Student: The site on co-chaperonin GroES from Thermodesulfovibrio yellowstonii mixes small hydrophobic side chains with a tyrosine, charged residues and exposed backbone. How can a binder cover the greasy parts while satisfying the polar ones?

The target is: MKIKPLKDRVVVKFSSEELEKTPGGIYVPDVAKEKPQKGTVVEIGSEVKEVKVGDTVLFDKYAGSKIKVDDVEYLIIKEEEILGIVEK

The starting 92-residue minibinder is: SELRRILREVERNAREFERLKREFDRIQEKASYETPELQAIKRLIRRLRKLFQRILRLIENGEPLRDMRKTLREIRETIRELRVLVEEQQSQ

The predicted pose of the binder on its target:
């Protein structure tokens, strides 16, 4: 099954592993921080301007809407909620 | 002092927030798609992050204690709402 995002939405394929693990200790500053995850763009909506299929993007762990298709996890997320594109 | 009590309450609520986030992560791992209920939980998590950012700023800037107490009340109420929703998902 292929997800076709509408408008400014992007479909990202990702692993569930976090880029950063918080060491124990100071809780209050850590709870206020975004926890980025990384994934690959597999589809883009017709209004998407800055992100392309094949880009590796960073996003907040709690942003967007997750869906699992045939045991593969995808994220449907607005372009504006993407934190950035990973460049080499 | 009142400031020390506020700081202790903030830390206690931060620990509860982390616990509830971990429980939600377990629920989300099992879901095939995100229901409106799971989306509501994610909205509360993002709101709580903003509230913690606000109270940390108030503390850092030395703002009046009444503003800290107001924000702490919002944190406590939002955590209570989050707890209810998370626990409802666990009992399904």
């Amino acid at each position: 099954m292929k997800i076709k995002p509408l408008k400014d939405r992007v479909v990202v394929k990702f692993s569930s592993e976090e880029l950063e693990k918080t060491p124990g200790g100071i809780y209050v500053p850590d709870v206020a921080k975004e926890k980025p995850q990384k994934g690959t763009v597999v589809e883009i909506g017709s209004e998407v301007k800055e992100v392309k299929v094949g880009d590796t993007v960073l996003f907040d762990k709690y942003a967007g809407s997750k869906i699992k298709v045939d045991d593969v996890e995808y994220l449907i997320i607005k372009e504006e909620e993407i934190l950035g594109i990973v460049e080499k | 002092s009142e400031l020390r009590r506020i700081l202790r309450e903030v830390e206690r609520n931060a620990r509860e927030f982390e616990r509830l986030k971990r429980e939600f992560d377990r629920i989300q791992e099992k879901a095939s798609y995100e229901t409106p209920e799971l989306q509501a939980i994610k909205r509360l998590i993002r709101r709580l992050r903003k509230l913690f950012q606000r109270i940390l700023r108030l503390i850092e800037n030395g703002e009046p204690l009444r503003d800290m107490r107001k924000t702490l009340r919002e944190i406590r109420e939002t955590i209570r709402e989050l707890r209810v929703l998370v626990e409802e998902q666990q009992s399904q």

Tutor: It has to replace the water it displaces with suitable partners. All structures and binding outcomes here are computed, not measured.

Student: What does Q53R do in the binder's second helix?

Tutor: It is computed to be neutral, so the starting design remains the current lead. Glutamine lies against target A32 and hydrogen-bonds to its backbone, while arginine only grazes it. A new salt bridge from binder K21 to target E34 may compensate.

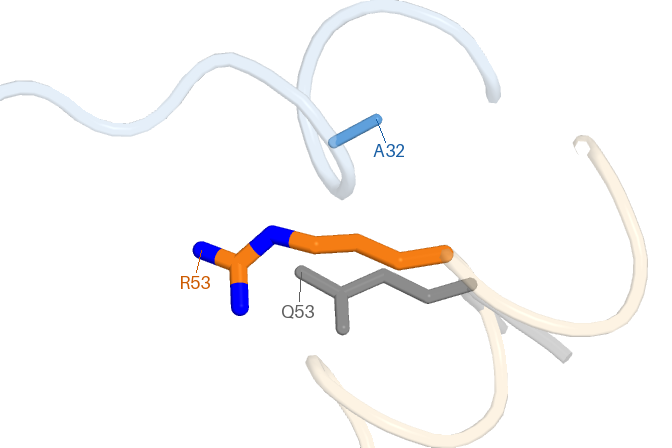
Q53R beside target A32, with the old side chain gray, the new one orange and target residues blue. Throughout, dashed lines are the polar contacts of just the one model drawn; the description keeps to bonds found in a majority of the models.

Student: And A14Y and D25T in the first helix, with F52I in the second?

Tutor: Predicted binding hardly changes, and the mutant is set aside. Y14 adds a hydrogen bond to target V31's backbone, but T25 gives up aspartate's links to target K61 and Y62. The pose shifts, and position 52 trades target V31 for A32. Gains and losses may cancel.

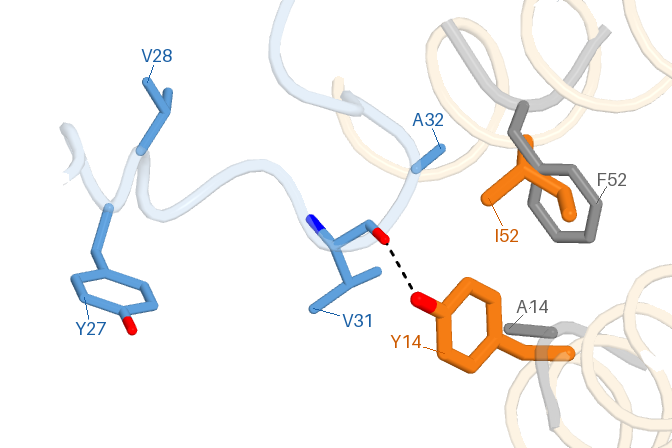
A14Y and F52I with target Y27, V28, V31 and A32.

Student: What about E18I in the first helix, A31Q in the connecting loop, and F52L?

Tutor: That combination is computed to be unfavorable. I18 reaches target I26 but forfeits glutamate's salt bridge to target K35. The smaller L52 loosens contact with target V31, while position 31 stays marginal. Either loss could matter.

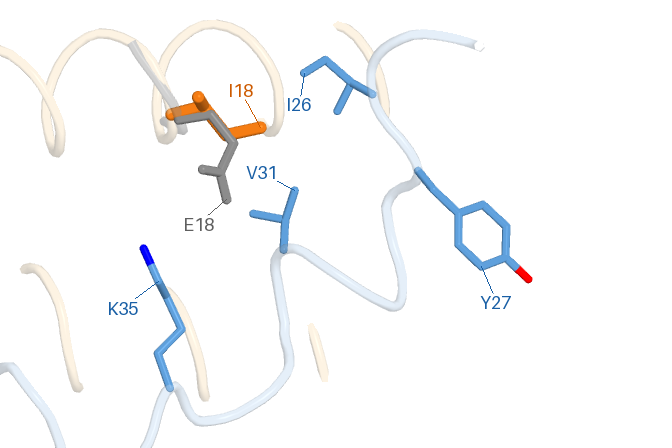
E18I among target I26, Y27, V31 and K35.

Student: How does E18Y fare with the loop mutation Y33L?

Tutor: The prediction is level with the current lead, which stays. Y18 rests on target I26 instead of V31 and K35, and L33 meets target I67 more fully than tyrosine does. This looks like an even exchange.

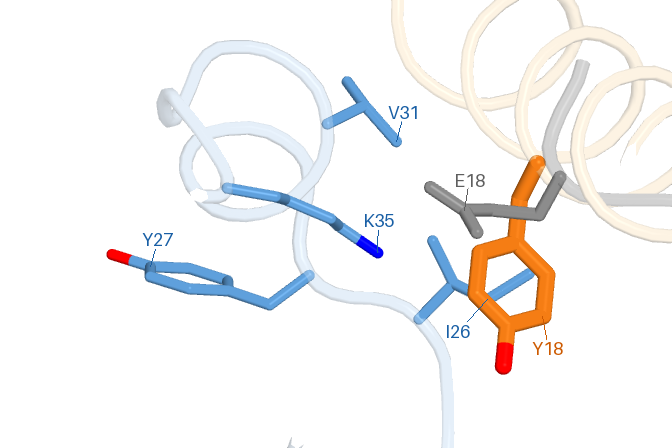
E18Y with target I26, Y27, V31 and K35.

Student: And L7M in the first helix with A31V?

Tutor: The pair is computed to be slightly favorable and becomes the current lead. Position 7 has no lasting target contact either way, and position 31 still just brushes target K68. Binder Q28's hydrogen bond to target K66 now involves backbone, but the contacts don't clearly explain the gain.

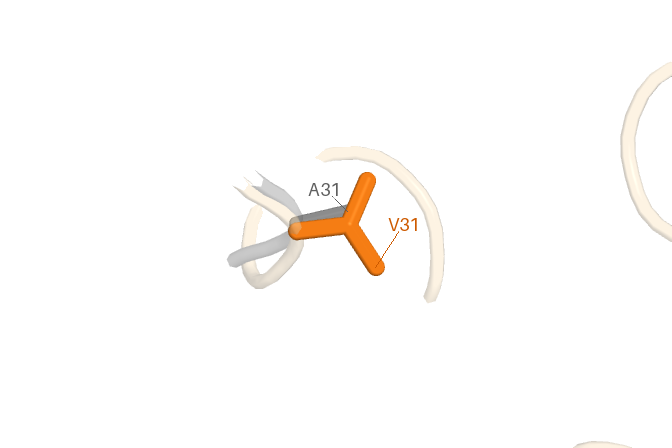
A31V, with no target residue near enough to draw.

Student: What follows from K21M in the first helix and S32F in the loop?

Tutor: No real change is computed, so neither is kept. M21 adds target V31 to the existing Y62 contact. F32 retains serine's main-chain hydrogen bond with target K68, a bond that needs no particular side chain.

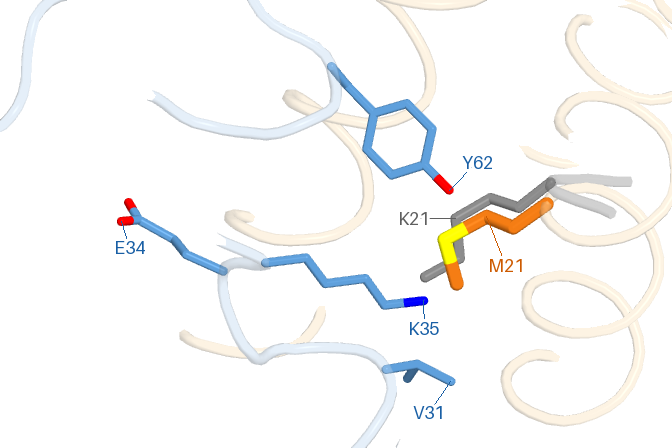
K21M near target V31, E34, K35 and Y62.

Student: Suppose F17M and E29A, in the first helix, accompany Q53R?

Tutor: This mutant is computed to be neutral and isn't adopted. M17 settles against target V31, A29 gains a backbone hydrogen bond to target K68, and R53 here preserves the target A32 contacts. Lost hydrogen bonds to target Y62 and K66 may offset the additions.

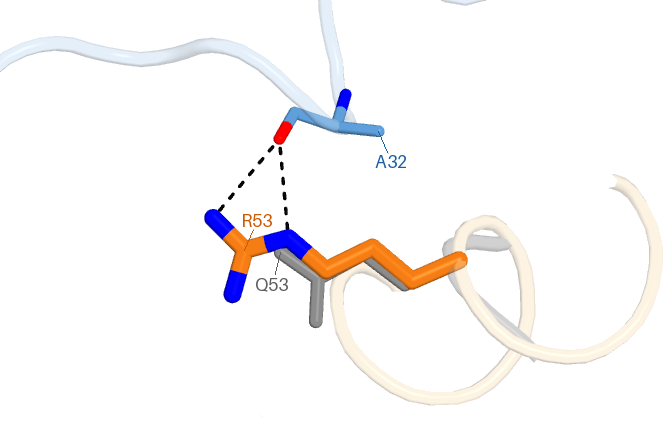
Q53R next to target A32.

Student: What about V10W and R15W in the first helix?

Tutor: Together they are computed to be unfavorable. W10 extends from target V28 to V31, and position 15, previously free, meets target P29. However, binder E11 loses target V28, and binder R46 stops leaning on target Y62. The bulky rings may disturb the surrounding fit.

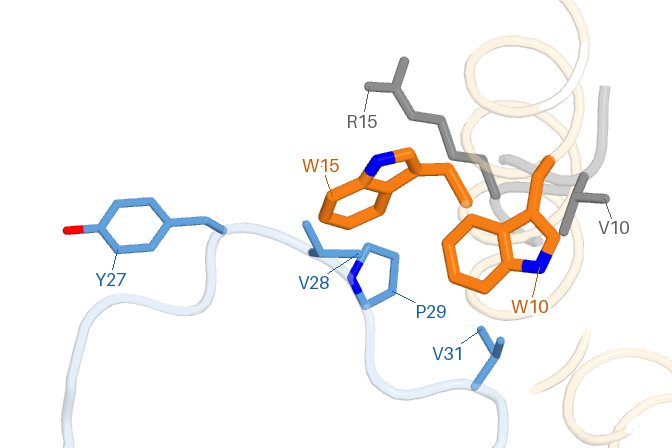
V10W and R15W with target Y27, V28, P29 and V31.

Student: And E34D alone, in the binder's loop?

Tutor: It is computed to be slightly favorable and joins the current lead. Aspartate keeps glutamate's contacts with target S65 and K66, including the main-chain pairing, and adds a hydrogen bond to K66's backbone. Binder Y33 also settles onto target I67. Being one carbon shorter probably positions the carboxylate better against this strand.

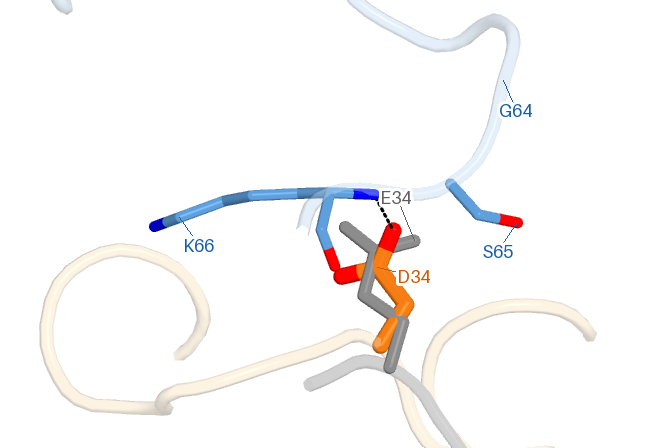
E34D beside target G64, S65 and K66.

Student: What does K42L do in the second helix?

Tutor: This mutation is computed to be strongly unfavorable. Lysine lies along target Y62 and hydrogen-bonds to target G64's backbone, whereas the mutant cannot be placed reliably on the target. Leucine offers hydrocarbon but no side-chain donor, so lysine's reach and amino group are probably important.

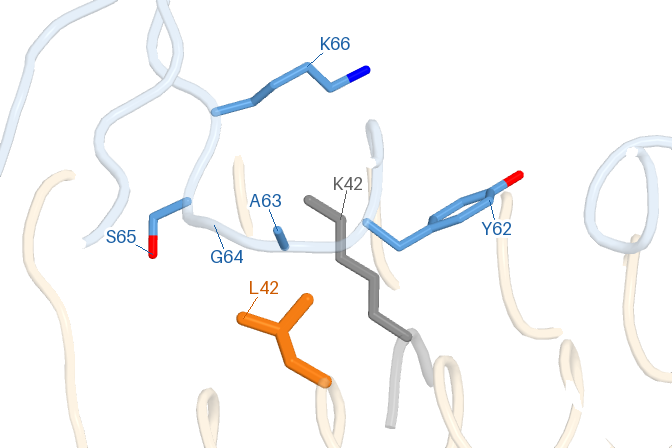
K42L with target Y62, A63, G64, S65 and K66.

Student: How about Q28H, S32E and Q39L, in and around the loop?

Tutor: The trio is computed to be favorable, and all three carry forward. H28 preserves the target K66 contacts. E32 keeps the backbone bond to target K68 and now also rests against that lysine, where negative charge may help. L39 exchanges hydrogen bonds to target G64 and S65 for packing against S65. No single mutation can take the credit.

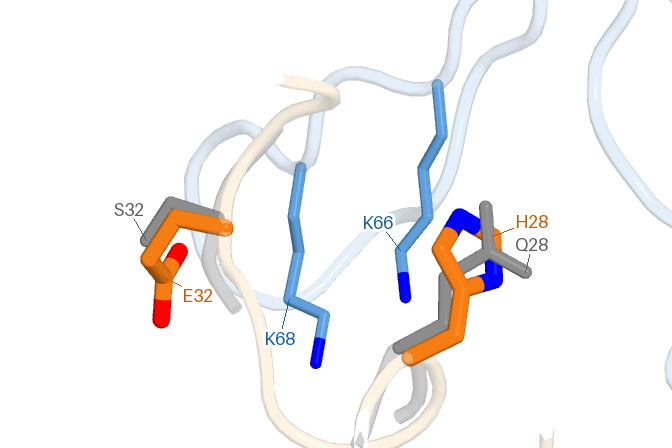
S32E and Q28H with target K66 and K68.

Student: And V31W in the loop, with R49H and Q53K in the second helix?

Tutor: The result is computed to be unfavorable. W31 retains a backbone bond to target K66. H49 moves onto target Y62, abandoning arginine's salt bridges to target E34 and D60. K53 bridges to that E34 but loses the bond to target A32's backbone. One new charge pair may not repay those losses.

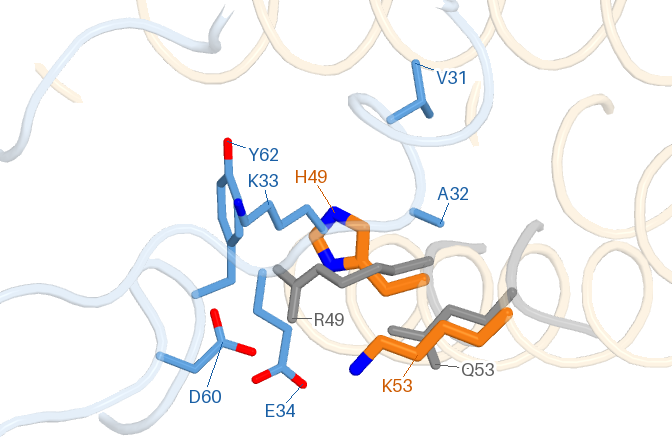
R49H and Q53K near target A32, E34, D60 and Y62.

Student: What happens with E18M, D34L and the second-helix mutation I45W?

Tutor: They are computed to be highly unfavorable. No trustworthy bound arrangement emerges, so the new contacts are unknown. In the current lead, E18 touches target I26 and V31, D34 bonds to target K66, and I45 sits against target Y62. Leucine cannot make aspartate's side-chain bond, and tryptophan might crowd the tyrosine.

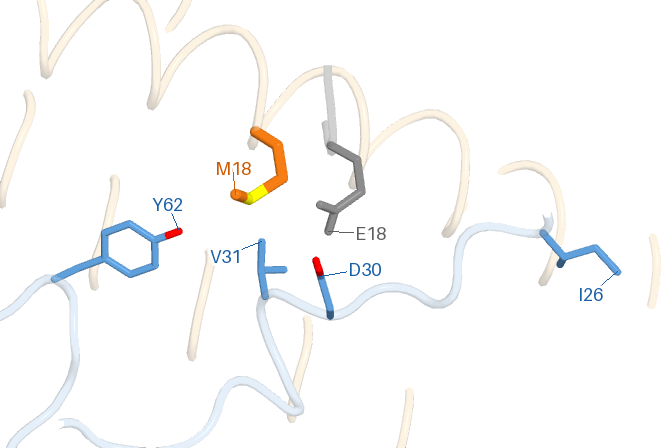
E18M with target I26, D30, V31 and Y62.

Student: And E32P with the reversion L39Q?

Tutor: This pair is computed to be unfavorable. Proline keeps the backbone bond to target K68 but loses glutamate's packing there. Q39 bonds to target G64's backbone instead of resting on S65. That suggests E32, L39 or both are useful, though proline's rigidity could carry its own cost.

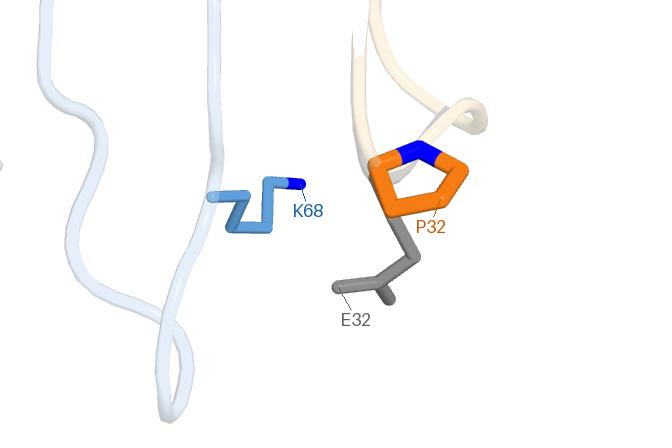
E32P beside target K68.

Student: Which design comes out best overall?

Tutor: The one carrying L7M, Q28H, A31V, S32E, E34D and Q39L. It is computed to be far more favorable than the start, with moderate confidence in the modelled interface.

Its sequence is: SELRRIMREVERNAREFERLKREFDRIHEKVEYDTPELLAIKRLIRRLRKLFQRILRLIENGEPLRDMRKTLREIRETIRELRVLVEEQQSQ

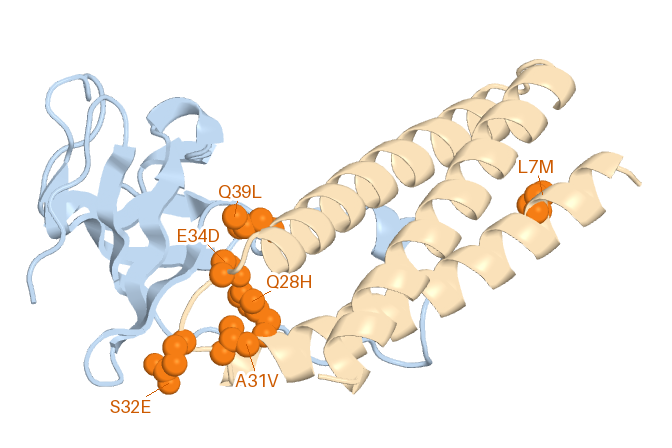
The final complex, with the target pale blue, the binder pale orange and side chains that differ from the start as orange spheres.

Student: So what does this target want from a binder?

Tutor: The predictions favor a loop that pairs its backbone with the target strand from S65 to K68. A short aspartate suits binder position 34, while H28, E32 and L39 are supported as a group.

Around target Y62, they favor keeping binder F24 and I45 for hydrophobic contact, and D25, K42 and R46 for packing combined with hydrogen bonds. Evidence is most direct for K42. Binder R49 supplies a long, positive side chain for target E34 and D60, and binder V10, A14, F52 and L56 cover the greasy patch at target V28, V31 and A32.

Larger or greasier side chains facing that patch bring no predicted gain in the combinations tried. The predictions argue against leucine at binder position 42 and, less directly, against crowding the helices with tryptophan or giving up R49's salt bridges.